The target was an ester cyclase from Actinomycetes.

Target sequence: MAERKALCLEMVAAWNRWDLDGIIRHWSPDIVHYSEDNEVGSADMIKLMEGGLKAFPDLRLDVKSIMAEEDRVILRITVTATHQGEFMGVEPTGKPVSWHLVEELRFAEGKVVEHWDVINMRPLLVRLGKLPDVPKVDLEGARA

Starting binder sequence: SRAAVERAARARPVKTPEDVEPLVDAGFTASEIIDIAILQGASSLELMYLNPVTSEVLERKAQ

Modelled complex:
Amino acid sequence: MAERKALCLEMVAAWNRWDLDGIIRHWSPDIVHYSEDNEVGSADMIKLMEGGLKAFPDLRLDVKSIMAEEDRVILRITVTATHQGEFMGVEPTGKPVSWHLVEELRFAEGKVVEHWDVINMRPLLVRLGKLPDVPKVDLEGARA
Amino acid sequence: SRAAVERAARARPVKTPEDVEPLVDAGFTASEIIDIAILQGASSLELMYLNPVTSEVLERKAQ
């Protein structure tokens, strides 16, 4: 358990150094990636990772909590960055951005065999002008 | 045009490359196509995958 936690923190440190090989080398050749309910191929996952670094070259993963049980590790992560590249059809704004994610990794024989994530991009989308900061709700009219 | 975005959002779902093609032909930008999907209630994950699809269609048609 402690060894698997240390490996995950090392992979986060590799991400924060832009060392994608330092992450991918821990993947089993048979790794399955999921994002919520969708399976994502390793090649597509790498493209998403590369696109993120291109749009947000100073991004930093801040581990808020890490838990392990048996062959699984779960991390709660906040991402901070500056919007420096095109993303979602929006040209770079130079604004600070942030979003959140949860990662679950399952290990077999010292390699990651399953990767699951949930990504909450709402704060990023608000900052990019794609969503309102506060949903428009008439609380007096609604009187719930 | 904001009015055009709103009309397109009410007309048909935007999920696949086949959905994106006619919007590019009609002159919608990548940002506007993402706005259409948002108006239709696309999740963060759906937007994340739609983004590269939109870029690929735009690049192909720019050739």
């Amino acid at each position: 358990m402690a060894e698997r936690k240390a490996l995950c923190l090392e992979m986060v440190a590799a991400w924060n150094r832009w060392d994608l090989d330092g992450i991918i080398r821990h993947w089993s050749p048979d790794i399955v990636h999921y994002s919520e309910d969708n399976e994502v191929g390793s090649a597509d996952m790498i493209k998403l990772m590369e696109g993120g670094l291109k749009a947000f070259p100073d991004l930093r993963l801040d581990v808020k909590s890490i838990m392990a049980e048996e062959d699984r590790v779960i991390l709660r992560i906040t991402v901070t960055a500056t919007h420096q590249g095109e993303f979602m059809g929006v040209e770079p704004t130079g604004k600070p951005v942030s979003w959140h994610l949860v990662e679950e990794l399952r290990f077999a024989e010292g390699k990651v065999v399953e990767h699951w994530d949930v990504i909450n991009m709402r704060p990023l989308l608000v900052r990019l002008g794609k969503l309102p900061d506060v949903p428009k709700v008439d609380l007096e009219g609604a009187r719930a | 045009s904001r009015a055009a975005v709103e009309r397109a959002a009410r007309a048909r779902p935007v999920k696949t490359p086949e959905d994106v093609e006619p919007l590019v032909d009609a002159g919608f930008t990548a940002s506007e196509i993402i706005d259409i999907a948002i108006l239709q209630g696309a999740s963060s994950l759906e937007l994340m995958y739609l983004n590269p699809v939109t870029s690929e269609v735009l690049e192909r048609k720019a050739q």

All structures and binding outcomes described here were predicted by computation, and none was measured.

Binding was first evaluated for P52M, which was predicted to help greatly. In the binder's fourth helix, Pro52 had made no steady contact with the target, whereas Met52 lay against Lys47 and Leu48 on a target helix. The added packing may have contributed, but so may the removal of proline, which lacks a backbone amide hydrogen and tends to disrupt helices. This variant became the working design.

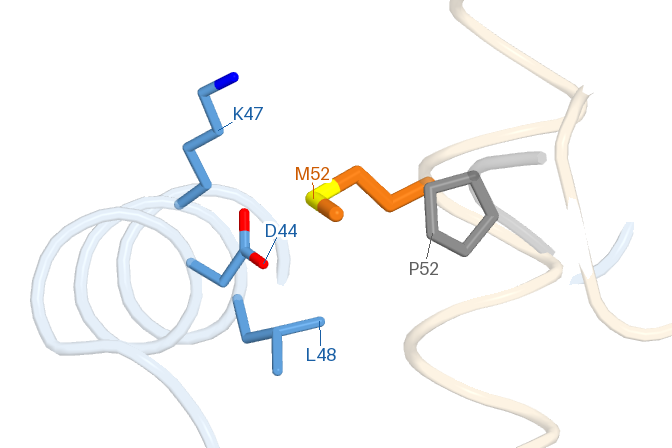
P52M beside target Asp44, Lys47 and Leu48, with the old side chain in gray, the new one in orange and target residues in blue. In every panel, a dashed line is a polar contact in that particular model; some don't hold up in repeat predictions, and the text doesn't count them.

Relative to the working design, S31Q/I34V made the predicted interaction much weaker. In the binder's third helix, Ser31 had hydrogen-bonded to target Lys130 through both backbone and side chain. Gln31 gave up those bonds, bonding instead to the backbone of target Gly89 and touching Val90. The shorter Val34 still met target Met88 but no longer reached Lys130. Both mutations loosened the hold on that lysine, a likely cause of the decline, and neither was kept.

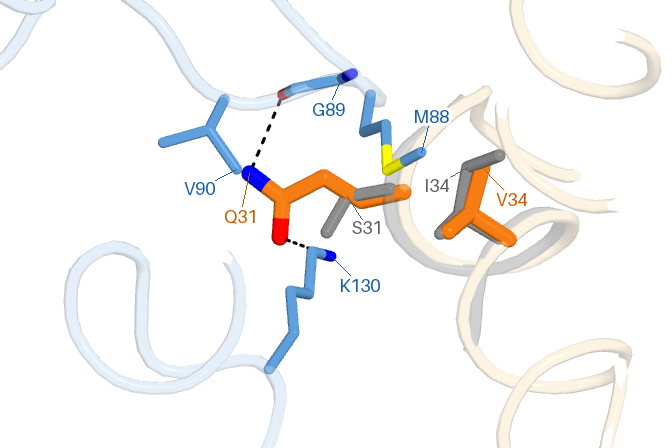
S31Q/I34V with target Met88, Gly89, Val90 and Lys130.

With N51I in place, the binder was expected to bind far worse. Asn51, in its fourth helix, had rested against Met88 in a target loop and hydrogen-bonded to that residue's backbone. An isoleucine side chain cannot form such a bond, which may explain the result, although the variant could not be placed reliably enough to read its contacts. Asn51 stayed.

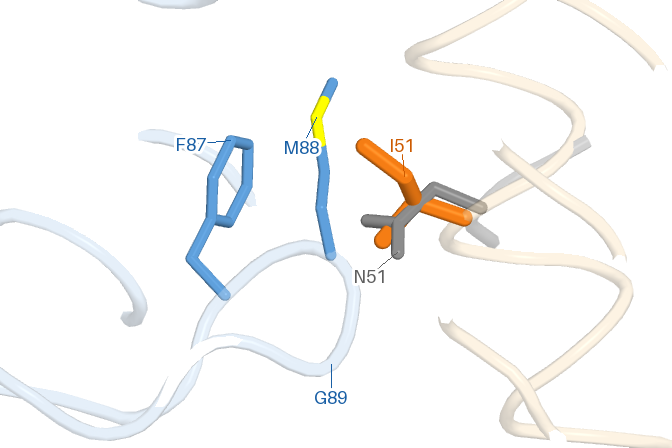
N51I near target Phe87, Met88 and Gly89.

When L47Y was applied, modelled binding weakened sharply. Leu47, also in the binder's fourth helix, had made a hydrophobic contact with target Met88. No dependable arrangement emerged for the tyrosine variant, so a poor fit of the larger, more polar ring remained only an inference. The working design kept leucine.

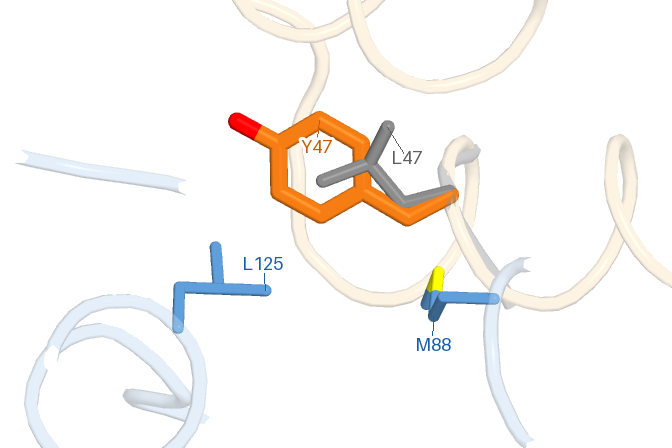
L47Y with target Met88 and Leu125.

Binding was next evaluated for M52D, which was predicted neither to help nor to hurt appreciably. Asp52 only grazed target Lys47 and Leu48. Binder Met48 also lost contact with target Leu48, and binder Glu56 lost its salt bridge to target Lys47. That so different a side chain did about as well suggested that the earlier gain owed more to removing proline than to methionine's packing. Met52 was retained.

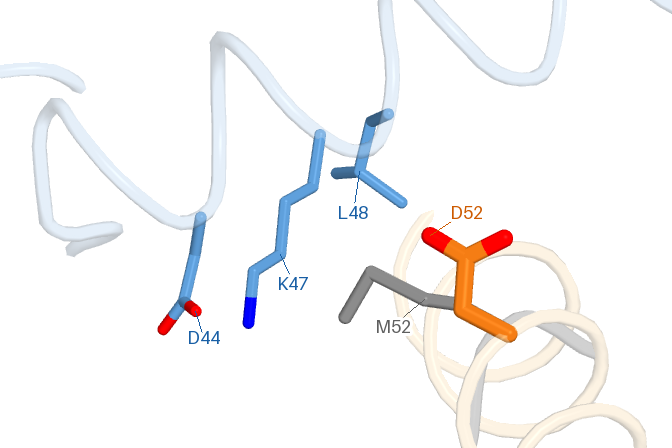
M52D beside target Asp44, Lys47 and Leu48.

Compared with the working design, N51E made the computed interaction weaker. Glu51 still touched target Met88, but the backbone hydrogen bond was gone, as was the contact between binder Met48 and target Leu48. Glutamate is longer than asparagine and its charged side chain has no hydrogen to donate, so it probably could not engage the loop in the same way. The mutation was dropped.

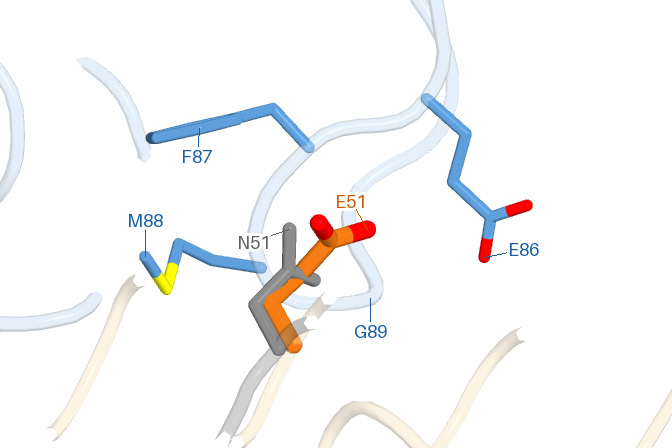
N51E alongside target Glu86, Phe87, Met88 and Gly89.

Carrying I34K, the binder was predicted to bind much worse. Ile34 had spanned target Met88 and Lys130, while Lys34 met only Met88, and binder Met48 again parted from target Leu48. The mutation put a positive charge near the target lysine where a branched hydrophobic group had been. Like the valine variant, it lost the Lys130 contact, pointing to a need for isoleucine's shape. Ile34 remained.

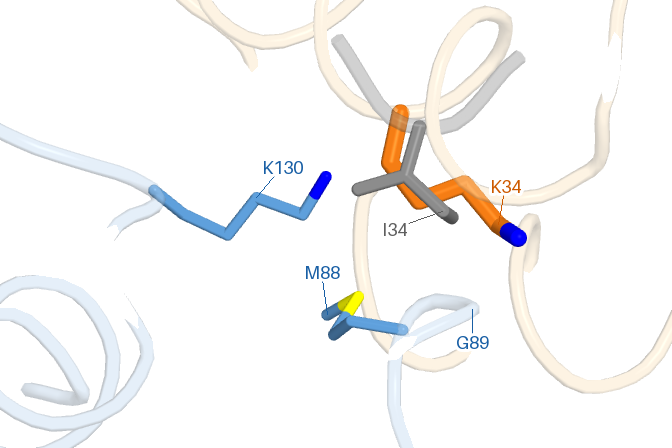
I34K with target Met88, Gly89 and Lys130.

When I38E was introduced, the expected hold on the target weakened greatly. Ile38, in the binder's third helix, had leaned on target Lys130. Glutamate could in principle pair with that lysine, but the modelling gave no trustworthy binding geometry. The position may depend on nonpolar contact with the lysine's long hydrocarbon stem. The variant was set aside.

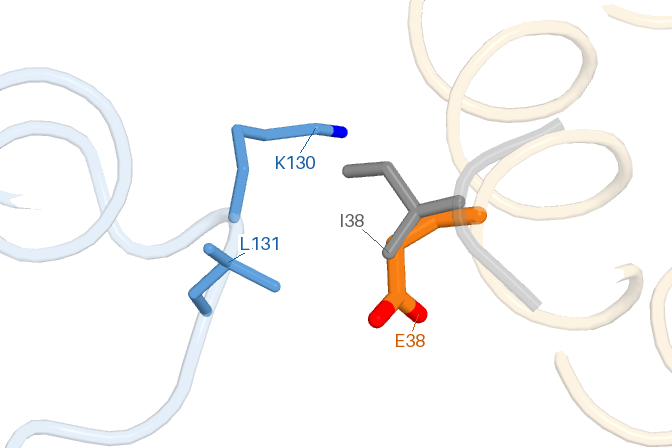
I38E near target Lys130 and Leu131.

Binding was also evaluated for I38W, which was predicted to hurt severely. Tryptophan offered a hydrophobic surface in place of the one Ile38 had presented to target Lys130, yet this complex too was uncertain, leaving no contacts to interpret. Taken with the glutamate result, it suggested that size and shape mattered here as well as polarity. Ile38 was kept.

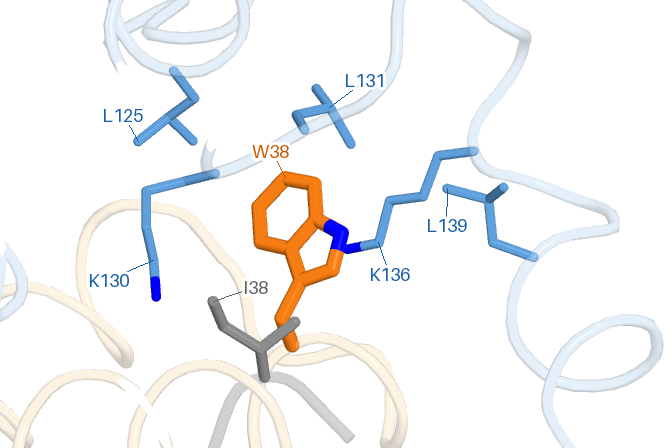
I38W with target Leu125, Lys130, Leu131, Lys136 and Leu139.

Against the working design, A30N/S44F made the modelled interaction far weaker. In the third helix, Asn30 settled against target Gly89, which Ala30 had scarcely reached. In the fourth, Ser44 had touched target Ile119 and Met121 and hydrogen-bonded to the strand backbone at Ile119. Phe44 lost that bond and spread over target Asn120, Met121, Arg122 and Leu125, while binder Tyr49 gained contact with target Asp44. Broader packing may have been a poor exchange for the bond, though the two mutations' effects could not be separated. Both were discarded.

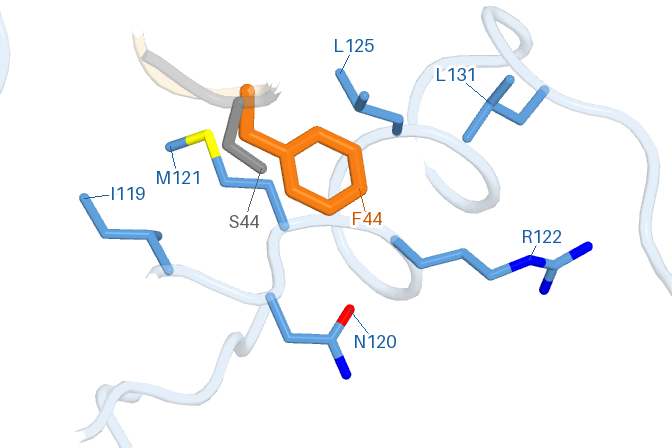
S44F among target Ile119, Asn120, Met121, Arg122, Leu125 and Leu131.

With M48F/N51F in place, the binder was expected to bind worse. In its fourth helix, Met48 had touched target Leu48 and Met121. Phe48 kept the former and traded the latter for Gly51, Gly52 and Phe87. Binder Phe51 lay along target Glu86, Phe87 and Met88 without the backbone hydrogen bond. Elsewhere, binder Met52 reached target Gly51 and binder Leu45 left target Val40. The missing bond fitted the other results at position 51, but Phe48 may have shared responsibility. The pair was not adopted.

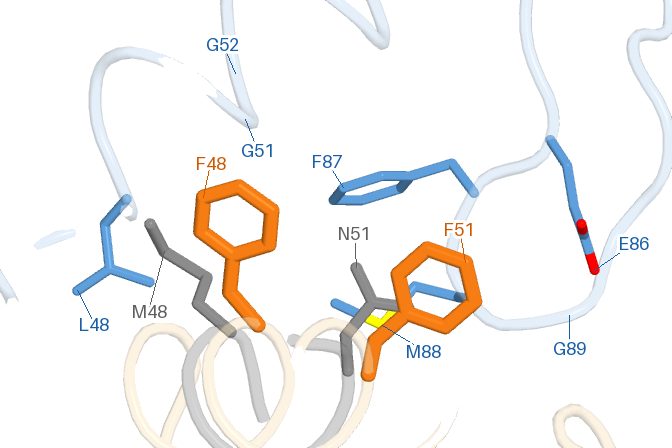
M48F/N51F with target Leu48, Gly51, Gly52 and the loop from Glu86 to Gly89.

When D35T was applied, predicted binding weakened. Asp35, in the binder's third helix, had formed a salt bridge with target Lys130. Thr35 managed a hydrogen bond to the same lysine, and binder Met48 lost touch with target Leu48. A neutral hydroxyl was probably a poorer partner than a carboxylate for the lysine's positive charge. Asp35 stayed in the working design.

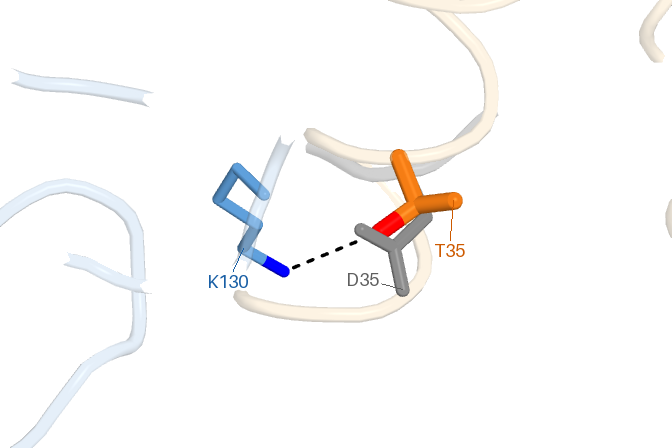
D35T beside target Lys130.

Binding was then evaluated for S44W, which was predicted to hurt. Trp44 covered target Phe87, Ile119 and Met121 but lacked serine's hydrogen bond to the Ile119 backbone. Binder Met48 gained target Phe87, and binder Tyr49 both touched and hydrogen-bonded to target Asp44, while the salt bridge from binder Glu56 to target Lys47 disappeared. As in the phenylalanine variant, a large ring seemed unable to replace a small polar group close to the target strand. Ser44 was retained.

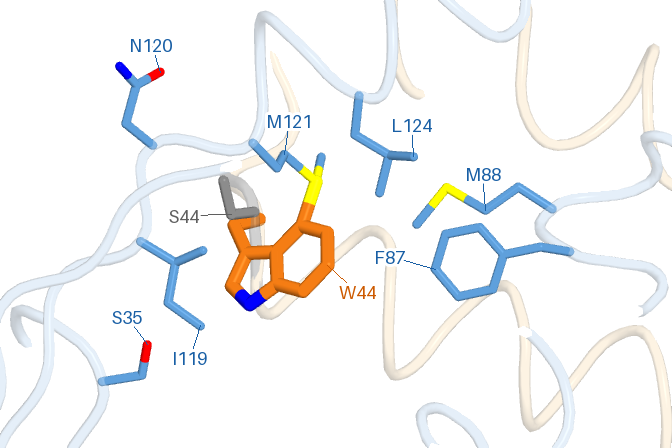
S44W with target Ser35, Phe87, Met88, Ile119, Asn120, Met121 and Leu124.

Relative to the working design, L45G made the predicted interaction stronger. Leu45, early in the binder's fourth helix, had sat against target Ser35, Asn38 and Val40, whereas Gly45 merely brushed Ser35. Binder Glu46 now hydrogen-bonded to target Asn38 and binder Met52 reached target Asp44, although binder Met48 left target Leu48. Removing the side chain may have let neighboring residues settle more favorably, despite glycine's usual cost in a helix. L45G joined P52M in the working design.

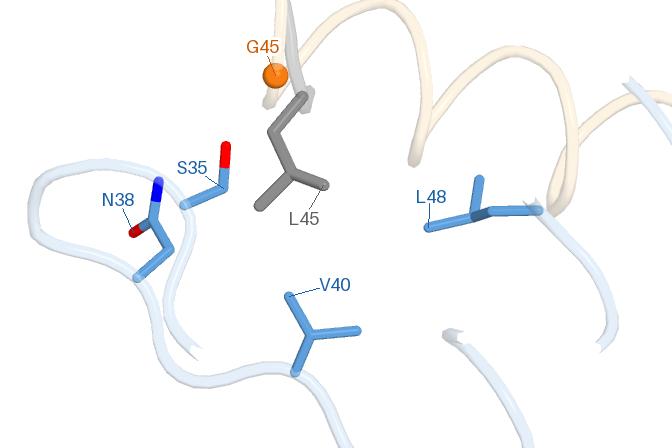
L45G near target Ser35, Asn38, Val40 and Leu48.

With L47W added, the binder was computed to bind far worse. Trp47 preserved leucine's contact with target Met88 and extended to Met121 and Leu125, but the hydrogen bond from binder Glu46 to target Asn38 was lost. These contacts did not readily explain so large a decline. Since tyrosine had also fared badly, a bulky ring here may have disturbed the seating of the helix. Leu47 remained.

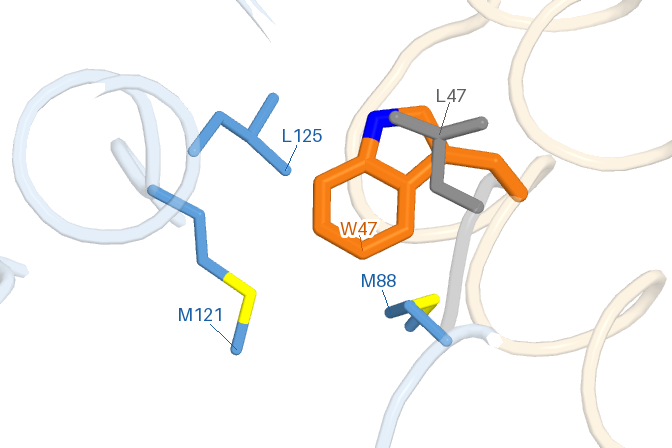
L47W with target Met88, Met121 and Leu125.

When A30K/V57L was applied, predicted binding strengthened. Where Ala30 had only skimmed target Gly89, Lys30 ran along Glu86, Met88 and Gly89 and formed a salt bridge with Glu86. Position 57, in the binder's fourth helix, had no steady target contact as either valine or leucine. The new charge pair was the more visible explanation, but leucine's greater preference for helices could also have helped, and neither mutation was tested alone. Both were carried forward.

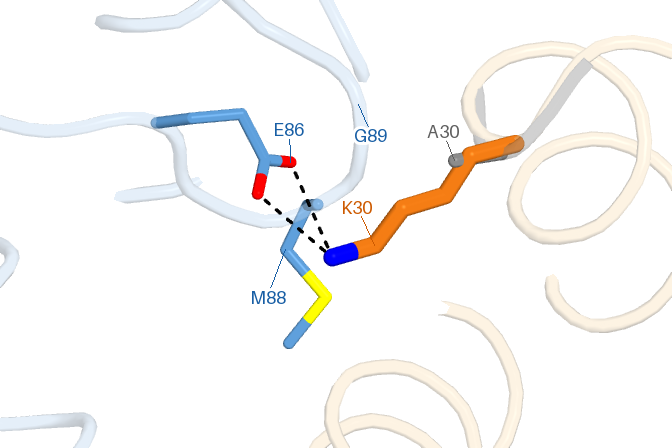
A30K beside target Glu86, Met88 and Gly89.

The best design overall carried A30K/L45G/P52M/V57L. It was predicted to bind far better than the starting binder, and its interface was modelled with confidence.

Final binder sequence: SRAAVERAARARPVKTPEDVEPLVDAGFTKSEIIDIAILQGASSGELMYLNMVTSELLERKAQ

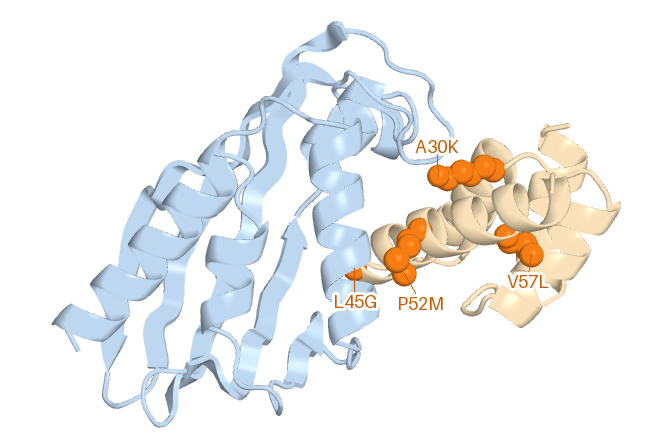
The whole final complex, with the target in pale blue, the binder in pale orange and the side chains changed by A30K/L45G/P52M/V57L as orange spheres.

Overall, the predictions favored a binder that held the target loops bearing Lys130 and Met88. Target Lys130 was best served by hydrogen bonds from binder Ser31, a negative charge at Asp35, and branched hydrophobic side chains at Ile34 and Ile38. Target Met88 called for aliphatic packing from binder Ile34 and Leu47, with a short amide at Asn51 to bond to its backbone. A lysine at binder position 30 complemented target Glu86, though its benefit was seen only together with V57L.

Along the binder's fourth helix, the predictions favored a small hydrogen-bonding Ser44 against the backbone of target Ile119 and Met121, and glycine over leucine at position 45. Binder Met48 ended up against target Phe87 and Met121, and its contact with target Leu48 appeared dispensable. Binder position 52 accepted methionine or aspartate about equally. The choices to avoid in the binder were proline at 52, large aromatic rings at 38, 44 or 47, lysine at 34, glutamate at 38, and substitutions that gave up the hydrogen bonds to the target's backbone at 44 or 51, even when they touched more of the target.